User: The target is a stress-response A/B barrel domain-containing protein from Subtercola: MIRHVVTFTLADPSPEKRAEQALFVASQLRSLVGVVHEIIALDVVTDVNATPGNAHVALISDYEDQAALDRYQVHPDHVRVSSSIKPFFAARAAIDFEV

The starting binder is an antibody Fv: VH: EVQLQQSGPELVQPGASVKISCKTSGYSVIDPEIHWVKQSHGKSLEWIGGIDTEDGDTSYKQSFKDKATLTVDKSSSTAYMELNSLTSEDSAVYYCATGLFIYWGQGTLVTVSA VL: DILLTQSPAILSVSPGERVSFSCRASQSVKKRLHWFQQRINGSPRLLIEYAQFRISGIPSRFSGSGSGTDFTLTINSVESEDIADYYCQQSYSEPYTFGSGTKLEIK

Co-folded model of the target and the binder:
Amino acid sequence: MIRHVVTFTLADPSPEKRAEQALFVASQLRSLVGVVHEIIALDVVTDVNATPGNAHVALISDYEDQAALDRYQVHPDHVRVSSSIKPFFAARAAIDFEV
Amino acid sequence: EVQLQQSGPELVQPGASVKISCKTSGYSVIDPEIHWVKQSHGKSLEWIGGIDTEDGDTSYKQSFKDKATLTVDKSSSTAYMELNSLTSEDSAVYYCATGLFIYWGQGTLVTVSA
Amino acid sequence: DILLTQSPAILSVSPGERVSFSCRASQSVKKRLHWFQQRINGSPRLLIEYAQFRISGIPSRFSGSGSGTDFTLTINSVESEDIADYYCQQSYSEPYTFGSGTKLEIK
């Protein structure tokens, strides 16, 4: 099983606007459940400490194998969601590992 | 903090019209939709329709198409709902909410009485 | 229009009890089912989105489950501040619809 972890750093300098944007980003990512069948598990979390250098949002998701993860990434609904949230990011980092 | 501030209560006569305002503050342009919801006393919530505040595009529940008109003034960040030809069945609390329904106005009581 | 049927209309429980709210859709809404709380004289408050995800700031005693047509909201240990009406709402297709609600009372 492959765990796919993605962190997002939001670009807006305002902490209040970033908090609103984090809620939107989380909601968009959560909308993939029940639509993208390759997703075995999905959670979206937001940073609680506001430590400088921390990312603001993280996606934690599980897939049966690499092929399933590849199908997820090109799924039309994932492409739509990714496009809707991408404008808010200053940075994105991802790691995939076996579990 | 995102806030939706609605206009105050309305006491109106049958056959009149009322226009309710919903001013947003602190909201980014991530999801520009504003939705309107009716709640009659002691009853459930009923979706009336929504409006895209960027282009003014609207959608309505069929039963409200001839009752409600949704508009937006982008310069003041204010959405409006006008209810026409009021009857006692239109007496309710009316809410505005953002498109994800995360943020709601405080509600506007409309009372239709002779 | 997609009909959402909530049962029971009234739940009466003692503090600290586990309570479950039922919502059934007339057709599949997949995971596009959301739960709201409304306290007396208050506006609706989104608790759970997409069947299972708690909104930021909602206490961990709230959880949601279900898919398709059958959905459950659970409070694992009811507190007095949870006295409210609870509504499910679907966003699968327009018109968006709400359930008739379940009133939570404390004995």

Where do they meet?

Reply: Mainly along a target helix carrying Glu20, Phe24, Ser27 and Arg30, and at Val33 in the following loop. The heavy chain (HC) covers the Glu20 end and the light chain (LC) the Arg30 end. Residues without a chain label are the target's, and numbering is sequential along each chain. All structures and outcomes here are computed predictions, not experimental measurements.

User: What happens with HC Ile30 to Asp, HC Leu100 to Asp and LC Glu49 to Asp?

Reply: The design ranks far lower than the start. Originally, HC Ile30 rests against Glu20, Gln21, Phe24 and Phe88, and HC Leu100 against Phe24 and Ser27. LC Glu49 hydrogen-bonds to Ser27 and forms a salt bridge with Arg30. The variant has no reliable pose. Charges beside phenylalanines and a shorter reach toward Arg30 could both hurt, but their effects cannot be separated.

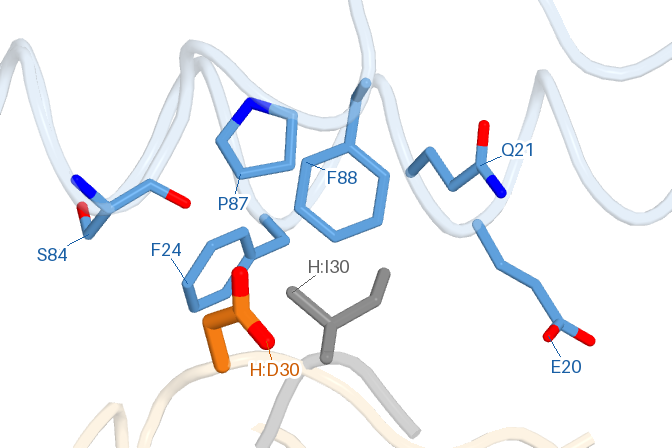
HC Ile30 to Asp near Glu20, Phe24 and Phe88, with the old side chain gray, the new one orange and target residues blue. Dashes in these pictures mark polar contacts in a single prediction; the discussion ignores those that don't recur across predictions.

User: And LC Tyr50 to Asn?

Reply: It is predicted to bind much more weakly than the start. The tyrosine lies against Arg30 and Ser31. Asparagine probably cannot cover that surface, though its placement is uncertain.

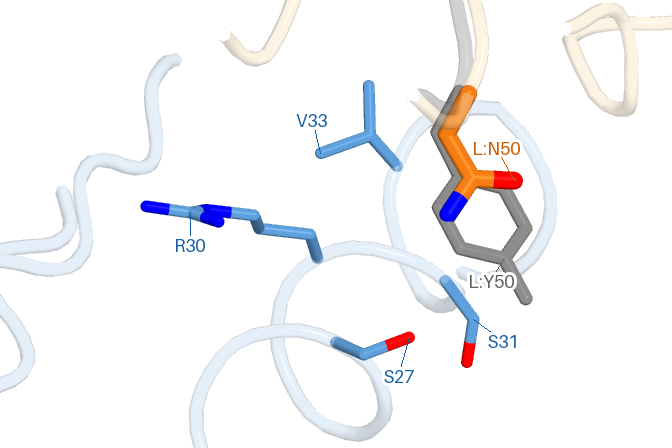
LC Tyr50 to Asn beside Arg30 and Ser31.

User: What about HC Ile30 to Thr?

Reply: This ranks higher and becomes the incumbent, the design that further mutations build on. Threonine keeps only the Phe24 contact, but HC Tyr27 gains a hydrogen bond to Gln21, and HC Val29 settles against Gln21 and Phe24. A smaller, still branched side chain may let the surrounding loop fit better.

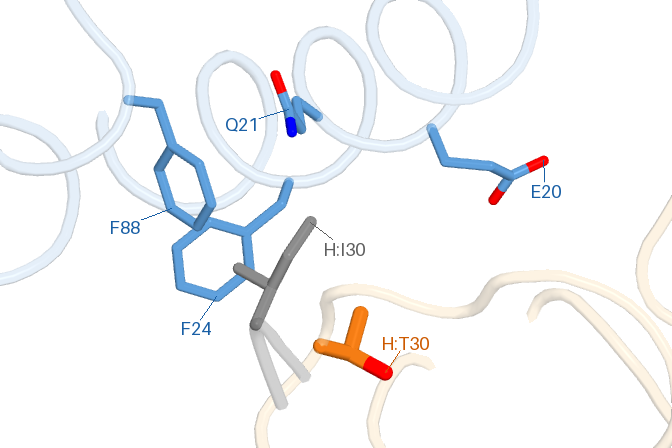
HC Ile30 to Thr among Glu20, Gln21, Phe24 and Phe88.

User: How does HC Leu100 to Lys fare?

Reply: It scores below the incumbent. Lysine keeps leucine's contact with Ser27 and adds a hydrogen bond to Gln28, yet the contacts just gained by HC Tyr27 and HC Val29 disappear. The new bond seems not to repay that loss.

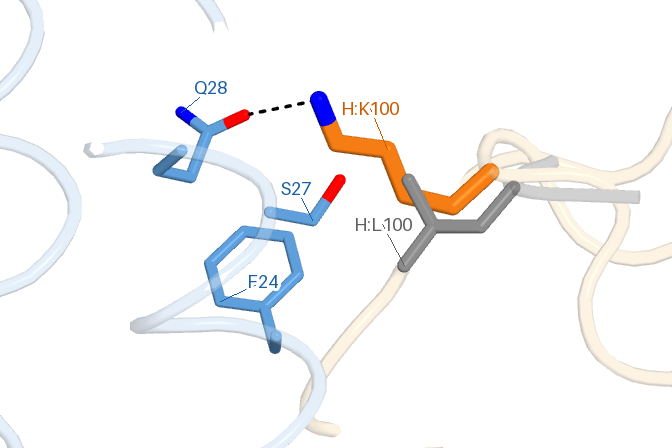
HC Leu100 to Lys near Phe24, Ser27 and Gln28.

User: What does LC Arg32 to His do?

Reply: The design is expected to be a much weaker binder. The arginine sits close to the target's Arg80, so removing its charge might seem helpful, but no dependable pose emerges. The contacts do not explain this result.

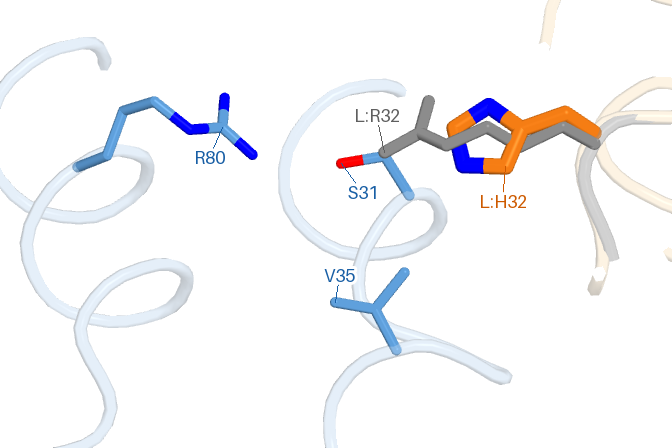
LC Arg32 to His, laid onto the earlier pose near Ser31, Val35 and Arg80.

User: Consider HC Leu100 to Tyr, HC Tyr103 to His and LC Phe53 to Arg.

Reply: Together they rank far lower. In the incumbent, HC Leu100 touches Ser27, HC Tyr103 hydrogen-bonds to Glu20, and LC Phe53 lies against Arg30, Val33 and Leu42. The new contacts are uncertain. Arginine would bring positive charge to a partly nonpolar patch beside Arg30, though any of these mutations could be responsible.

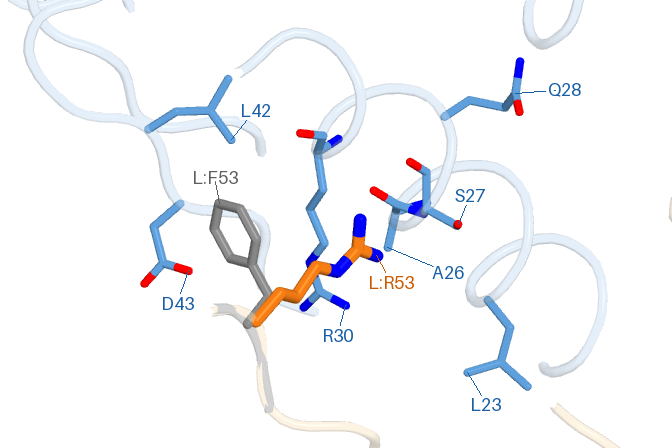
LC Phe53 to Arg, overlaid on the earlier pose near Arg30, Leu42 and Asp43.

User: And HC Thr30 to Val, HC Tyr103 to Arg and LC Phe53 to Leu?

Reply: That design scores far below the incumbent and cannot be placed with confidence. It removes a hydroxyl beside Phe24, replaces the tyrosine bonded to Glu20, and takes away the ring over Val33 and Leu42. Lost aromatic packing is plausible, but no mutation is isolated.

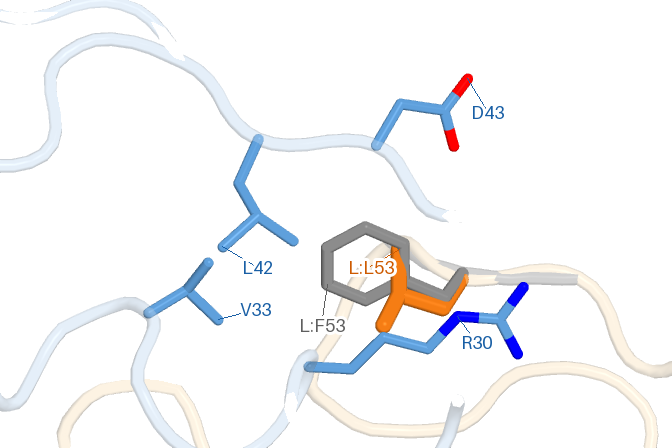
LC Phe53 to Leu, set on the earlier pose beside Arg30, Val33 and Leu42.

User: What about LC Tyr50 to Trp?

Reply: It is predicted to bind far more weakly, and its pose is unresolved. Since asparagine also fares poorly, the space against Arg30 and Ser31 may suit tyrosine's particular size and shape.

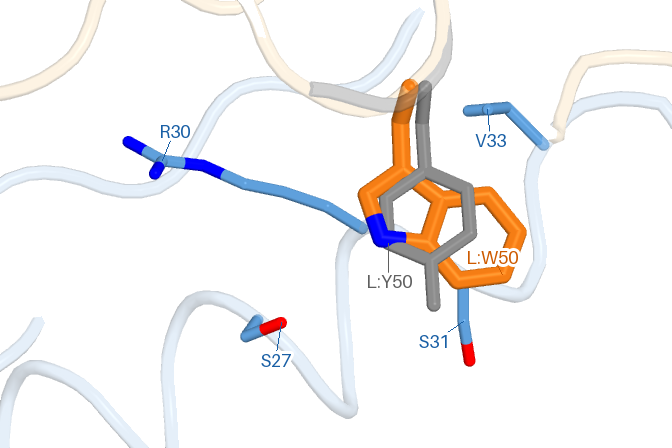
LC Tyr50 to Trp, laid onto the earlier pose by Arg30 and Ser31.

User: And HC Tyr103 to Lys?

Reply: This ranks lower. Tyrosine both touches and hydrogen-bonds to Glu20, whereas lysine finds no lasting contact despite its complementary charge. HC Tyr27 picks up Glu16 but loses its bond to Gln21, and HC Val29 leaves Gln21 and Phe24. A flexible charge apparently cannot replace the ring.

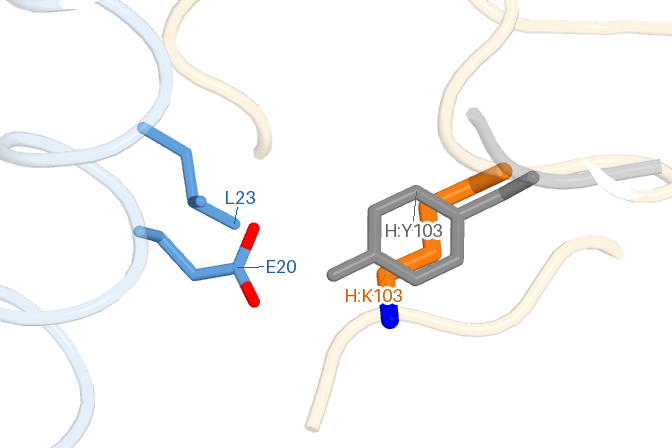
HC Tyr103 to Lys near Glu20 and Leu23.

User: How about LC Lys31 to Leu?

Reply: A much weaker binder is expected. Lysine lies along Val33 and Gly34, while the variant has no trustworthy pose. Leucine's branched end may fit poorly where a flexible chain can bend aside.

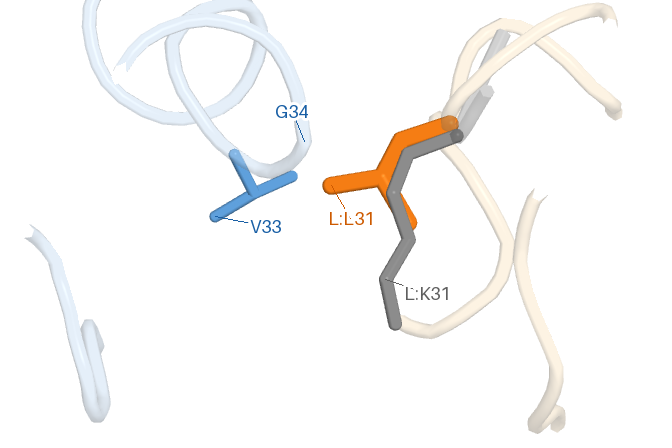
LC Lys31 to Leu, overlaid on the earlier pose at Val33 and Gly34.

User: What comes of HC Gly99 to Leu, HC Leu100 to Ile and LC Arg32 to His?

Reply: The design is predicted to bind more tightly, and all three mutations carry forward. HC Leu99 reaches Glu20, Leu23 and Phe24, where glycine makes no stable contact, and HC Ile100 stays on Ser27. LC His32 drops the like-charge pairing with Arg80, hydrogen-bonds to the Ser31 backbone and touches Val35.

Elsewhere, HC Thr30 gains Gln21, HC Asp31 meets Phe24 and HC Ile102 meets Leu23, while HC Tyr27 lets go of Lys17, Glu20 and Gln21. Filling space over the helix plausibly helps, but the credit belongs to the combination. The same histidine alone ranks far lower, so its effect appears to depend on context.

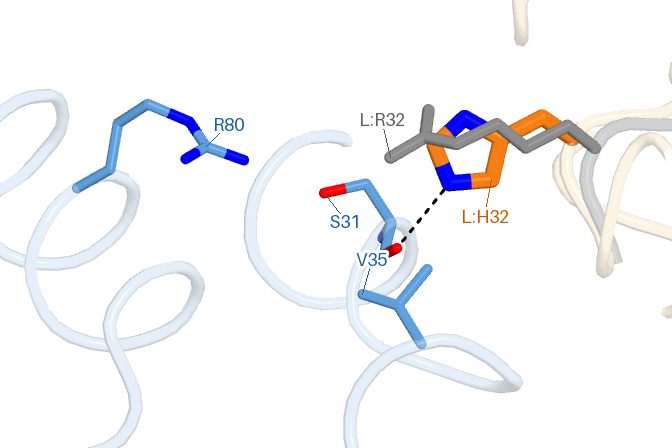
LC Arg32 to His near Ser31, Val35 and Arg80.

User: What about LC Tyr50 to His?

Reply: It scores below the new incumbent. Histidine still contacts Arg30 and Ser31, but LC His32 loses its bond to the Ser31 backbone. The smaller ring may support that neighbouring interaction less well.

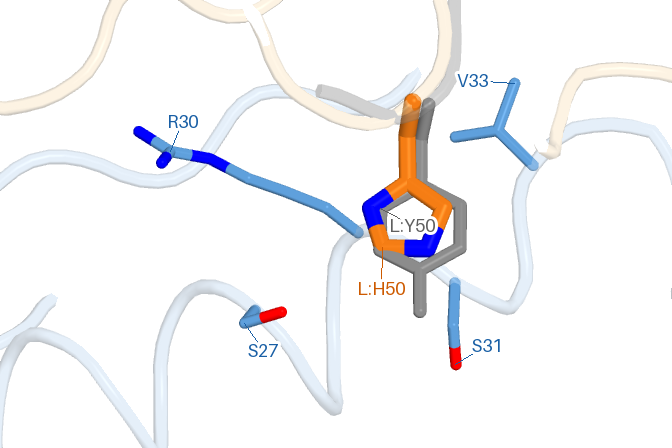
LC Tyr50 to His beside Ser27, Arg30 and Ser31.

User: And LC Lys30 to Thr, LC Glu49 to Thr and LC Tyr50 to Ser?

Reply: This design ranks far lower, with no convincing pose. In the incumbent, LC Lys30 touches Val35, LC Glu49 bonds to Ser27 and Arg30, and LC Tyr50 covers Arg30 and Ser31. The shorter replacements probably fall out of reach, and threonine cannot form the salt bridge, but each mutation's share is unknown.

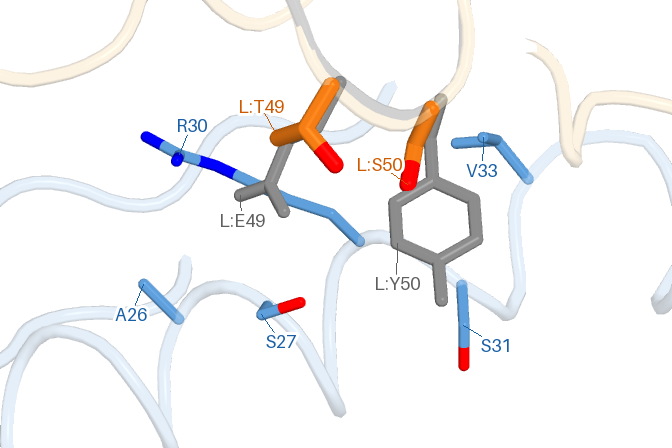
LC Glu49 to Thr and LC Tyr50 to Ser, set on the earlier pose near Ser27, Arg30 and Ser31.

User: How does LC Lys31 to Ala fare?

Reply: It scores above the incumbent and replaces it. Alanine keeps the Val33 contact, while HC Thr30 gains a hydrogen bond to Glu20 and LC Tyr50 reaches Ser27. Given leucine's result in an earlier background, small size seems to matter more than hydrophobicity, perhaps letting both chains settle.

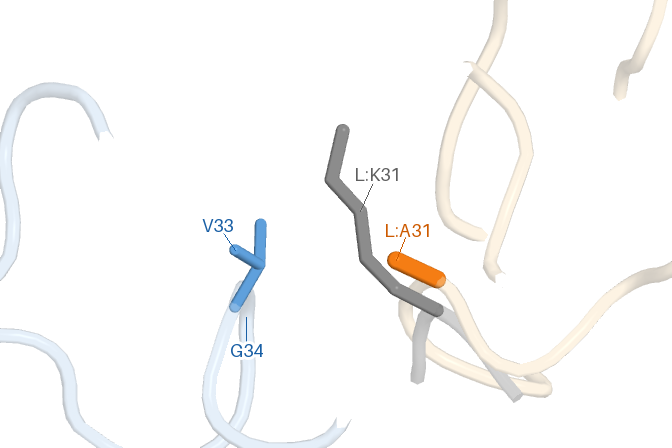
LC Lys31 to Ala beside Val33 and Gly34.

User: What about HC Leu99 to Phe, HC Ile100 to Asn and LC His32 to Arg?

Reply: The combination is predicted to bind much more weakly. HC Phe99 keeps Phe24 but loses Glu20 and Leu23, and HC Asn100 gives up isoleucine's hold on Phe24 and Ser27. LC Arg32 retains the Ser31 backbone bond but again sits near Arg80. HC Thr30 loses Glu20 and Gln21 as HC Tyr27 and HC Val29 regain contacts there. Poorer packing and charge repulsion may both contribute.

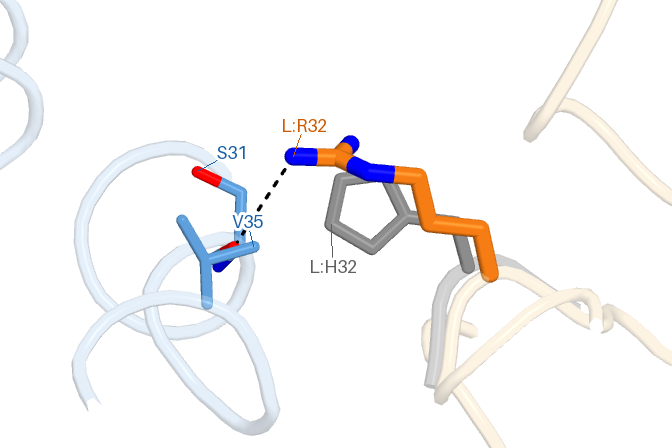
LC His32 to Arg near Ser31 and Val35.

User: Which design comes out best overall?

Reply: The one carrying HC Thr30, HC Leu99, HC Ile100, LC Ala31 and LC His32. It ranks far higher than the start, and its interface is confidently predicted: VH: EVQLQQSGPELVQPGASVKISCKTSGYSVTDPEIHWVKQSHGKSLEWIGGIDTEDGDTSYKQSFKDKATLTVDKSSSTAYMELNSLTSEDSAVYYCATLIFIYWGQGTLVTVSA VL: DILLTQSPAILSVSPGERVSFSCRASQSVKAHLHWFQQRINGSPRLLIEYAQFRISGIPSRFSGSGSGTDFTLTINSVESEDIADYYCQQSYSEPYTFGSGTKLEIK

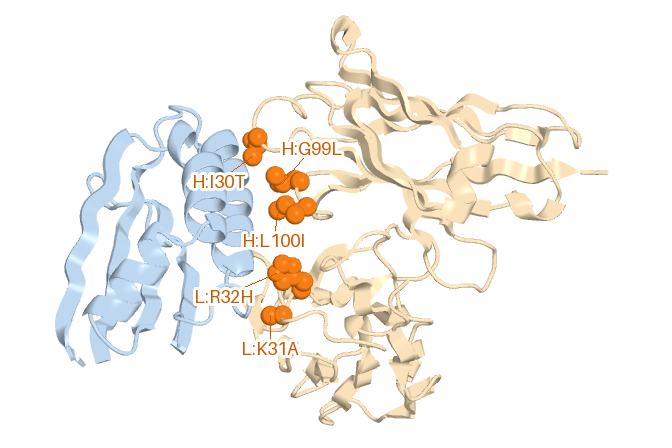
The final complex, with the target pale blue, the binder pale orange and side chains that differ from the start as orange spheres.

User: What does this target want from a binder?

Reply: The predictions favor aliphatic side chains at HC 99 and HC 100, covering Leu23, Phe24 and Ser27, with a compact threonine at HC 30 and tyrosine at HC 103 against Glu20. Around Arg30, they favor LC Glu49 for the salt bridge, flanked by the rings of LC Tyr50 and LC Phe53. The loop at Val33 and Val35 suits a small residue at LC 31, and histidine at LC 32 when HC Leu99 and HC Ile100 accompany it.

They disfavor lysine at HC 100 or HC 103, leucine at LC 31, and every tested replacement of LC Tyr50. Less certainly, since the evidence comes from combined mutations, they argue against aspartate at HC 30 and HC 100, shortening LC Glu49 or removing the ring at LC 53.